# An antibody Fv against a DUF1993 protein

The target is a DUF1993 domain-containing protein from Pseudomonadota: MSVSMYQASVPALIRGLNNLSAILDKAAADAAARNIAPDVLLNARLAPDMFALTRQVQIASDSAKGCAARLAGVEVPSYADDEASFADLQQRIAKTVVFLQGFNAAQIDGSEAREVVLKVRGDEIRFSGQSYLLGFVLPNFYFHLTAAYAILRHNGVALGKMDYLGGV

The starting design has a heavy and a light variable domain: VH: QVQLLESGGGLVQPGRSLRLSCAASGFTFSRDGMHWVRQPPGKGLEWVSGSSAIGGSTVYADSVKGRFTISRDSAKNSLHLQMNSLRVEDTALYYCAKFPFSMTDYNPEEEDEDIWGQGTMVTVSS VL: AIRMTQSPSSLSASVGDRVTITCRASQSIYSILNWYQQKPGKAPNLLIYAASNLDSGVPSRFSGSGSGTDFTLTISSLQPEDFATYYCQQDYSSPKTFGGGTKVEIK

The two are predicted to dock like this:
């Protein structure tokens, strides 16, 4: 029995986003408990030339929705990047999860050889569906989840690796 | 194709007002910081104002602060610059621009190219 | 505001010459610096972003280096189409200031 393209993508993306949602809940609770303005955490970053927490969550959301849409051969929806609160970020995550839940195996299975084309700075980068999933979009998705985790942990939110992995 | 088109320039007297518009096509402002940059005839580029995609903040060069107001109209996918109390030194070609992302953790799935319009000329003279 | 000091303000060089343009920031901007080329009557075009990365379609004779406060644009073998004015720009913090420009004239 082999892992299908659907089983390797959509459930993993939903699980990652749900774990991120739980991490953000802890961050909001920590801000309240320590009397920290939420913007301090939302605008925190690991380095001056890396994105702040809000943008890390937005990119993780974009990577997840882009993965499912491109593997299914449908248009990637556009979300506005106007979140300004933990509640706004939770709404974005929930919207992304609902979008992912709208896909089924029939739409994504068989996409191993499907050409995925990304336009990056006017150039085209071409993938097979399999190379896109395993070599590009999943690594990218987990990068930004980890960055969001790391920003919050660096700022003293009581997080551990099990928050990132979820209930294993 | 992505494109920016400025409009609203013209000849005005000192102390008067103009409103510049910048229409975007082929991309959506919501992900991008958008900027006004001006160039006086025969001179270099001067950054005027910016509207951040993140947090929606607006920032101004000291030379225009208090006189100019940048705004976005997301329904029309357009950027605007309200220029009040115009001075002779505000005479310039005004560009609307998007700058490239410079962050080391940029998202390669997003299109990221600089975009400049052709500019709209503002002449302030009595 | 972060001041960007660009030198020289102008230069003349022959086709095939190596040309170096420098840009100094009044404080650290890490590597968050862009280089633009502008030809007469045209909008600026990006050459290099994040100090050293060539934009798509930019010839390999262009290169950028530096970090912190000191940055360099190099044209390894000047071509006739490289006649233009070159600007550095910091994108680290608002206001997103430009250097004063360097006009390159080909002999």
């Amino acid at each position: 029995m082999s892992v299908s393209m659907y089983q390797a993508s959509v459930p993993a993306l939903i699980r990652g986003l749900n774990n991120l949602s739980a991490i953000l809940d802890k961050a909001a609770a920590d801000a309240a408990a320590r009397n920290i303005a939420p913007d301090v955490l939302l605008n925190a970053r690991l380095a001056p030339d890396m994105f702040a927490l809000t943008r890390q969550v937005q990119i993780a959301s974009d990577s997840a929705k882009g993965c499912a849409a491109r593997l299914a051969g449908v248009e990637v929806p556009s979300y506005a990047d106007d979140e300004a609160s933990f509640a706004d970020l939770q709404q974005r995550i929930a919207k992304t999860v609902v979008f992912l839940q709208g896909f089924n195996a029939a739409q994504i299975d068989g996409s191993e050889a499907r050409e995925v084309v990304l336009k990056v700075r006017g150039d085209e980068i071409r993938f097979s569906g399999q190379s896109y999933l395993l070599g590009f979009v999943l690594p990218n998705f987990y990068f930004h989840l980890t960055a969001a985790y790391a920003i919050l942990r660096h700022n003293g939110v009581a997080l551990g690796k099990m928050d990132y992995l979820g209930g294993v | 194709q992505v494109q920016l088109l400025e409009s609203g320039g013209g000849l005005v007297q000192p102390g008067r007002s103009l409103r510049l518009s910048c229409a975007a096509s082929g991309f959506t402002f919501s992900r991008d910081g958008m900027h006004w940059v001006r160039q006086p005839p025969g001179k270099g580029l001067e950054w005027v104002s910016g509207s951040s995609a993140i947090g929606g903040s607006t920032v101004y060069a000291d030379s225009v602060k208090g006189r100019f107001t940048i705004s976005r109209d997301s329904a029309k996918n357009s950027l605007h610059l309200q220029m009040n109390s115009l001075r002779v030194e505000d005479t310039a070609l005004y560009y609307c621009a998007k700058f490239p992302f410079s962050m080391t953790d940029y998202n390669p799935e997003e299109e990221d190219e600089d975009i400049w319009g052709q500019g709209t000329m503002v002449t302030v003279s009595s | 505001a972060i001041r960007m000091t660009q030198s020289p303000s102008s230069l003349s060089a022959s086709v095939g010459d190596r040309v170096t343009i420098t840009c100094r920031a009044s404080q650290s901007i890490y590597s968050i610096l862009n280089w633009y080329q502008q030809k007469p009557g045209k909008a600026p075009n990006l050459l290099i972003y994040a100090a050293s990365n060539l934009d798509s379609g930019v010839p390999s004779r262009f290169s950028g280096s530096g970090s912190g406060t000191d940055f360099t644009l190099t044209i390894s073998s000047l071509q006739p189409e490289d006649f233009a004015t070159y600007y550095c720009q910091q994108d680290y913090s608002s206001p997103k200031t430009f250097g004063g420009g360097t006009k390159v004239e080909i002999k």

Numbering runs sequentially along each chain, without an antibody numbering scheme. Binder residues are labelled heavy or light; all others are the target's.

The site combines a loop from Pro48 to Phe51, helices bearing Gln56, Arg70, Phe136, Asn140 and Phe143, and a strand and turn from Lys119 to Asp123. Heavy CDR-H3 stretches across all three, with the light chain flanking the loop and turn. Every structure and outcome here is computed, not measured in an assay.

## Heavy CDR-H3 at target Met50 and Phe51

Q: Does heavy aspartate 105 to serine reduce the binder's predicted affinity?

A: Yes, greatly. Heavy Asp105 rests against target Met50, Phe51 and Phe143, hydrogen bonding to Gln56 and the Phe51 backbone. With serine, the model cannot place the binder reliably. The shorter, neutral side chain probably cannot reproduce those bonds.

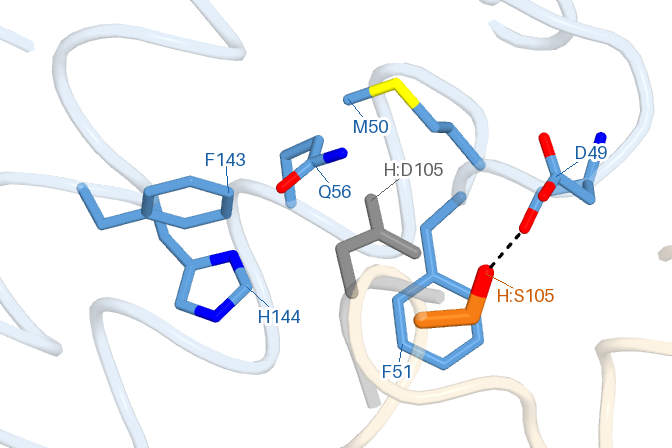
Heavy aspartate 105 to serine, with the old side chain gray, the new one orange, and target residues including Phe51, Gln56 and Phe143 blue. These views use one predicted model apiece and draw its polar contacts as dashes; a bond that most other predictions lack is treated as absent in the text.

Q: Would you expect heavy alanine 53 to serine, with heavy aspartate 105 to lysine, to help engage the target?

A: No, it should hinder engagement severely. Heavy Ala53 only grazes target Asp81, whereas lysine puts a long, positive side chain where a compact carboxylate fits. No dependable complex emerges. Given the previous step, lysine is the likelier cause.

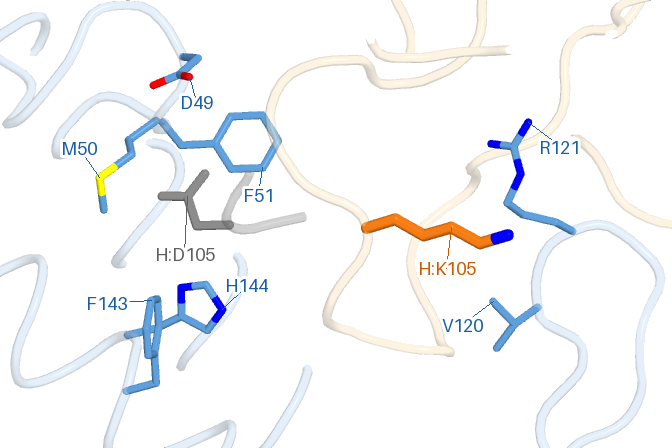
Heavy aspartate 105 to lysine, laid onto the earlier pose, near target Met50, Phe51 and Phe143.

Q: With heavy aspartate 105 to threonine and heavy aspartate 112 to arginine, does binding match, exceed or fall short of the best design so far?

A: It is predicted to fall far short. Threonine lacks the carboxylate, and arginine reverses the charge that pairs heavy Asp112 with target Arg121. Either could contribute, and the binder's placement is again uncertain.

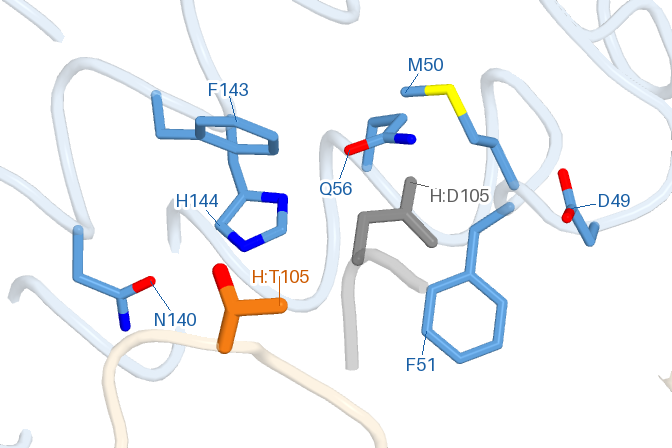
Heavy aspartate 105 to threonine, laid onto the earlier pose, near target Phe51, Gln56 and Phe143.

## Around the target's Pro48 to Phe51 loop

Q: Could you check whether heavy alanine 53 to glycine, with light serine 31 to arginine, gives the target a stronger partner?

A: No, the prediction is a roughly equivalent one. Light Arg31 makes a salt bridge to target Asp49, where serine has no lasting contact. Meanwhile, heavy position 53 loses its faint touch on Asp81, and heavy Glu111 leaves Lys119. The changes may offset each other. Neither substitution is kept.

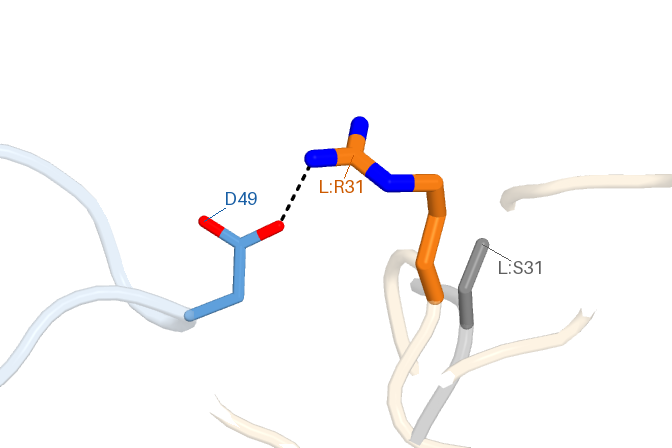
Light serine 31 to arginine, beside target Asp49.

Q: Is binding impaired by heavy phenylalanine 101 to aspartate?

A: Not at all; predicted binding is enhanced. Heavy Phe101 has no consistent target contact, while aspartate settles against target Phe51. A smaller, polar residue may let CDR-H3 sit more comfortably here. This becomes the best design so far.

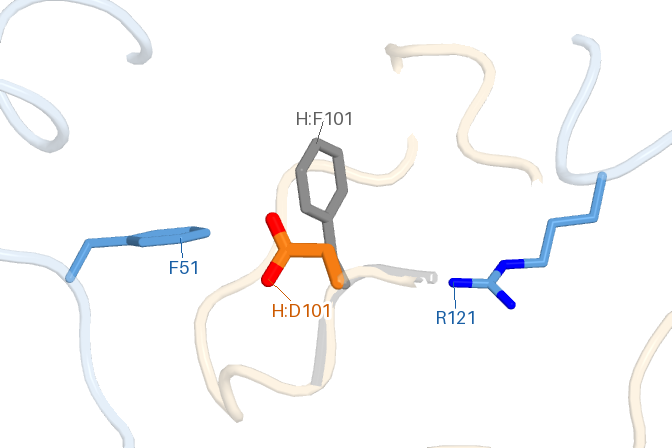
Heavy phenylalanine 101 to aspartate, with target Phe51 and Arg121.

Q: Up, down or flat: binding after heavy methionine 103 to glutamate, heavy threonine 104 to valine and light tyrosine 30 to glycine?

A: Down, in the prediction. Glutamate keeps methionine's contacts with target Asp49, Met50 and Phe51 and adds a salt bridge to Arg45. Valine retains the backbone-to-backbone hydrogen bond with Asp49 but loses threonine's side-chain bond. Glycine gives up tyrosine's packing on Pro48 and Asp49. The losses apparently outweigh the new bridge, though their shares are unknown.

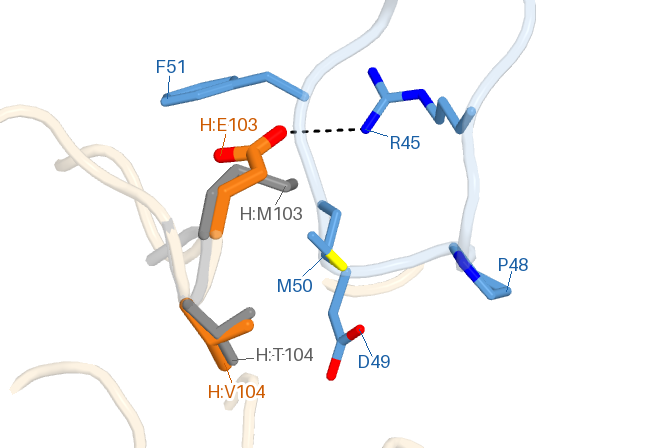
Heavy methionine 103 to glutamate and threonine 104 to valine, with target Arg45, Asp49, Met50 and Phe51.

Q: Does heavy aspartate 105 to valine reduce affinity?

A: Yes, the modelled loss is large. Valine is close to aspartate in size, but its side chain cannot hydrogen bond to target Gln56 or the Phe51 backbone, and no reliable pose is found. Despite its nonpolar neighbours, this position seems to need aspartate's polar tip.

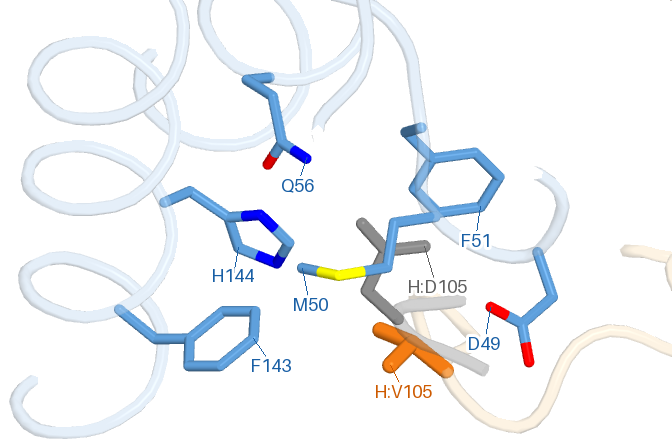
Heavy aspartate 105 to valine, with target Met50, Phe51, Gln56 and Phe143.

Q: Would you expect heavy methionine 103 to alanine to help engagement?

A: No, it should hinder it. Methionine lies along target Asp49, Met50 and Phe51, while alanine reaches only Phe51. This lone substitution suggests that covering the loop takes a long side chain.

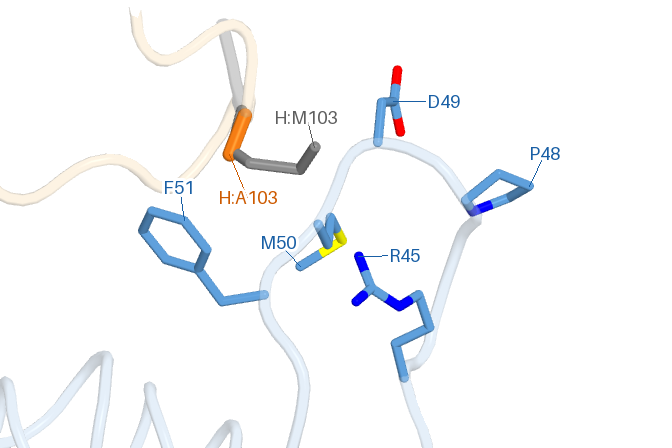
Heavy methionine 103 to alanine, beside the target loop from Pro48 to Phe51.

## The Arg121 turn and the light chain's contacts

Q: With heavy aspartate 101 to asparagine and heavy aspartate 112 to glutamate, is the binding of the best design so far retained, exceeded or reduced?

A: It is predicted to be roughly retained. Asparagine still meets target Phe51 and makes a backbone hydrogen bond with Arg121. Glutamate only brushes Arg121, losing aspartate's salt bridge, packing and backbone bond, but light Tyr49 gains a hydrogen bond to that arginine. The rearranged contacts may compensate. Both aspartates stay.

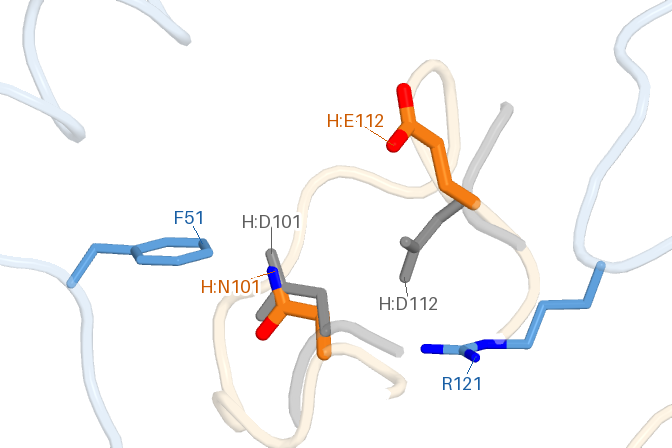
Heavy aspartate 101 to asparagine and aspartate 112 to glutamate, with target Phe51 and Arg121.

Q: Do light tyrosine 30 to asparagine and light aspartate 55 to glutamate give the target a stronger partner?

A: No, a much weaker one is predicted. Glutamate turns a marginal contact with target Arg121 into a salt bridge, but asparagine loses Pro48 and hardly reaches Asp49. Heavy Glu109 also loses hydrogen bonds to Ser63 and Asn140, suggesting that the disturbance spreads across the interface.

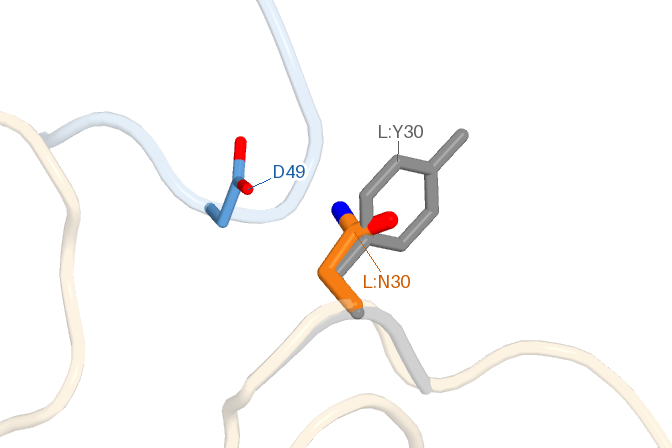
Light tyrosine 30 to asparagine near target Asp49, with the old binder laid onto the new pose.

Q: Is binding impaired by heavy glutamate 111 to aspartate together with light tyrosine 92 to phenylalanine?

A: No, the model finds it enhanced. The shorter aspartate keeps the hydrogen bond to the target Gly122 backbone and adds packing against Lys119. Phenylalanine rests on Pro48 as tyrosine does, so the hydroxyl seems dispensable. Neither can be credited alone, and both enter the best design so far.

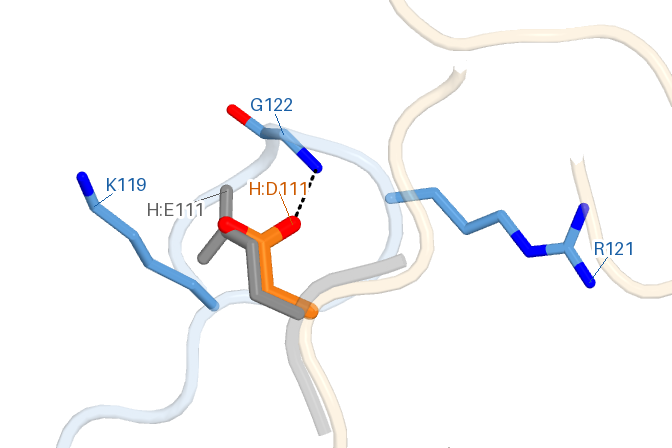
Heavy glutamate 111 to aspartate, with target Lys119, Arg121 and Gly122.

Q: Up, down or flat: binding after light isoleucine 32 to phenylalanine?

A: Down, as computed. Both side chains lie against target Asp49, so the contacts do not explain the drop. The larger ring may simply fit less well.

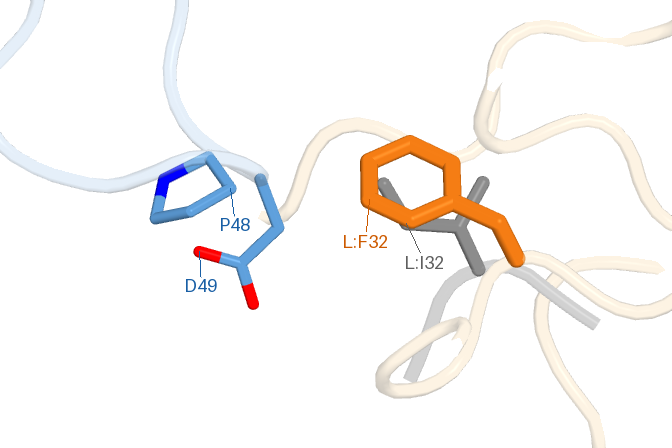
Light isoleucine 32 to phenylalanine, beside target Pro48 and Asp49.

Q: Do heavy aspartate 112 to tyrosine, light tyrosine 30 to leucine and light serine 31 to glycine reduce affinity?

A: Yes, predicted affinity falls sharply. Heavy Tyr112 gives up the salt bridge to target Arg121 and scarcely meets it. Leucine keeps Asp49 but loses Pro48, and light position 31 has no steady contact either way. Loosening the hold on both turn and loop may explain the fall.

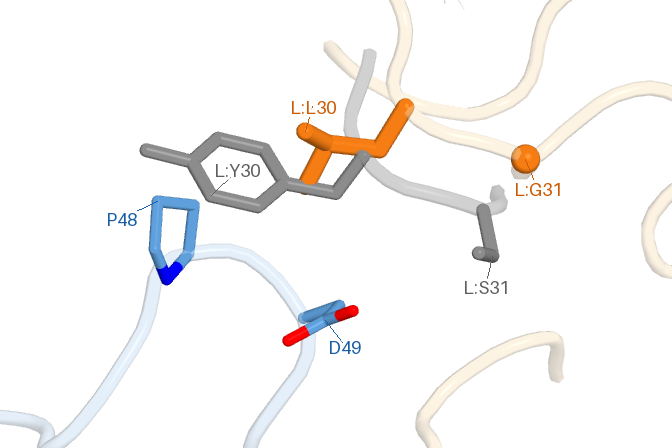
Light tyrosine 30 to leucine and serine 31 to glycine, near target Pro48 and Asp49.

Q: Would you expect heavy threonine 104 to isoleucine, heavy aspartate 112 to tyrosine and light tyrosine 30 to leucine to help engagement?

A: No, they should hinder it. Isoleucine keeps the backbone-to-backbone bond with target Asp49 and trades threonine's side-chain bond for contact with Met50. Heavy Tyr112 lies on Phe51 instead of Arg121, and leucine again misses Pro48. Heavy Pro108 gains Val120, but heavy Asp101 loses Phe51 and Arg121, and heavy Glu109 loses Ser63. The added packing seems insufficient to cover these losses.

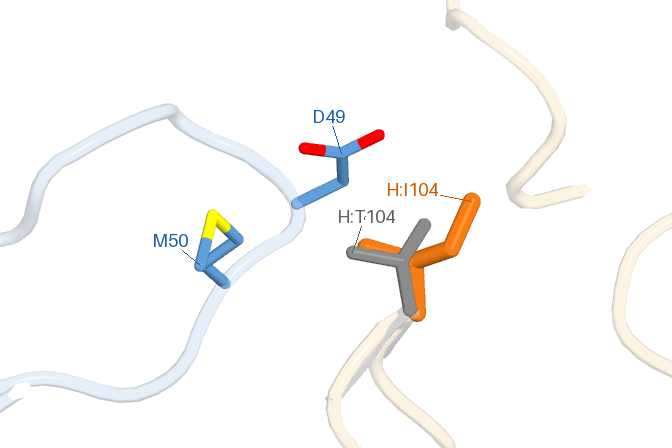
Heavy threonine 104 to isoleucine, beside target Asp49 and Met50.

## The heavy CDRs and the charged patch at target Asp62 and Asp81

Q: Does heavy arginine 31 to tyrosine retain, exceed or fall short of the binding of the best design so far?

A: It is expected to retain about the same binding. Arginine forms salt bridges with target Asp62 and Asp81 but sits near the like-charged target Arg55. Tyrosine packs against target Arg55 and Asp81, shedding both attraction and repulsion, which may cancel. Arginine stays.

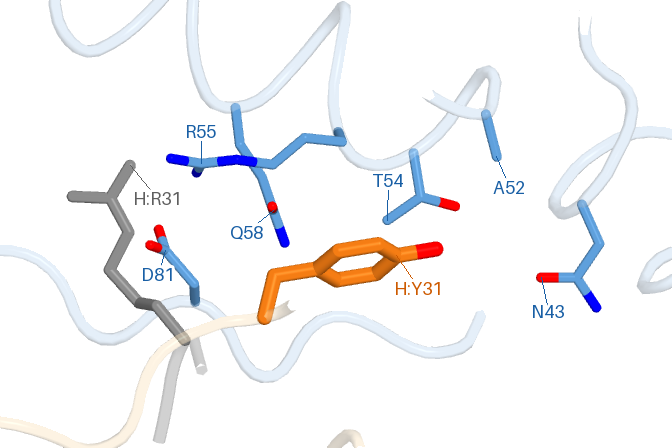
Heavy arginine 31 to tyrosine near target Arg55 and Asp81, with the old binder laid onto the new pose.

Q: Do heavy methionine 103 to tyrosine, heavy glutamate 110 to phenylalanine and light tyrosine 30 to glycine make a stronger partner?

A: No, the prediction is a far weaker one. Heavy Tyr103 keeps methionine's loop contacts. Phenylalanine rests on target Asp62, ending the repulsion from Asp62 and Asp81 but also the salt bridge to target Arg55. Glycine abandons Pro48 and Asp49. Although heavy Pro108 gains Val120, heavy Glu109 loses its bonds to Ser63 and Asn140, and heavy Asp111 leaves Lys119. The cause cannot be narrowed to one substitution.

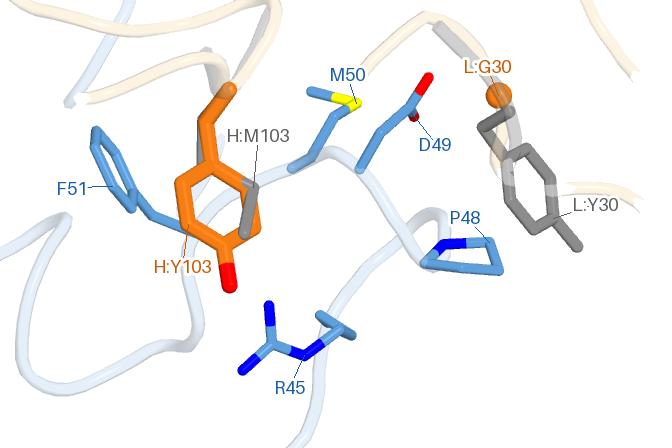
Heavy methionine 103 to tyrosine and light tyrosine 30 to glycine, beside the target loop from Pro48 to Phe51.

Q: Is binding impaired by heavy isoleucine 54 to serine, heavy glycine 55 to arginine and heavy threonine 104 to proline?

A: Not at all; it is predicted to improve. Serine, like isoleucine, only skims target Asp81, and heavy position 55 has no persistent contact before or after. Proline stays against Asp49 but forfeits threonine's hydrogen bonds, and heavy Asp112 loses its packing on Arg121. These contacts do not explain the gain. Proline may stiffen CDR-H3 in a useful shape, but it is not tested alone. All three substitutions are kept.

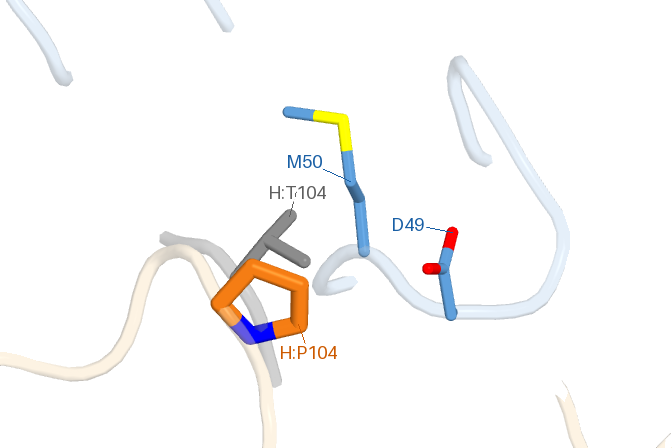
Heavy threonine 104 to proline, beside target Asp49 and Met50.

## The interface as a whole

This step gives the best design overall, predicted to bind far better than the start, with a confidently modelled interface. It carries heavy Ser54, Arg55, Asp101, Pro104 and Asp111, and light Phe92.

Its sequence is: VH: QVQLLESGGGLVQPGRSLRLSCAASGFTFSRDGMHWVRQPPGKGLEWVSGSSASRGSTVYADSVKGRFTISRDSAKNSLHLQMNSLRVEDTALYYCAKFPDSMPDYNPEEDDEDIWGQGTMVTVSS VL: AIRMTQSPSSLSASVGDRVTITCRASQSIYSILNWYQQKPGKAPNLLIYAASNLDSGVPSRFSGSGSGTDFTLTISSLQPEDFATYYCQQDFSSPKTFGGGTKVEIK

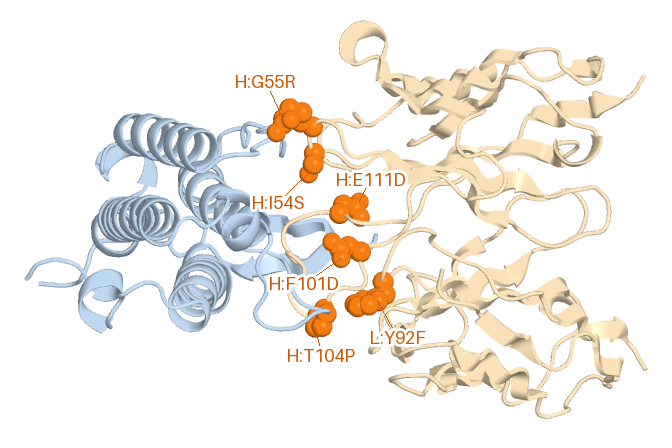
The whole final complex, with the target pale blue, the binder pale orange, and side chains that differ from the start as orange spheres.

Q: What does this target want from a binder?

A: Above all, the predictions favor aspartate at heavy 105, bonded to target Gln56 and the Phe51 backbone. Around the same target loop, they favor long methionine at heavy 103, a small polar residue at heavy 101, and isoleucine at light 32. Aromatic rings at light 30 and 92 cover Pro48. Every variant replacing light Tyr30 fares worse, though each carries other substitutions too.

Across the helices, the modelled interface rests on heavy Asn107, Pro108 and Glu109, which meet target Ile59, Arg70, Phe136 and Asn140. Heavy Asp111 at the turn and heavy Pro104 at the loop are favored as parts of combined steps, while heavy 31 accepts arginine or tyrosine.

The predictions argue against replacing heavy Asp105, trimming heavy Met103 to alanine or enlarging light Ile32 to phenylalanine, and less directly against tyrosine at heavy 112. They also caution against counting on an extra salt bridge: those added to target Arg45, Asp49 and Arg121 come with losses elsewhere and no net predicted gain.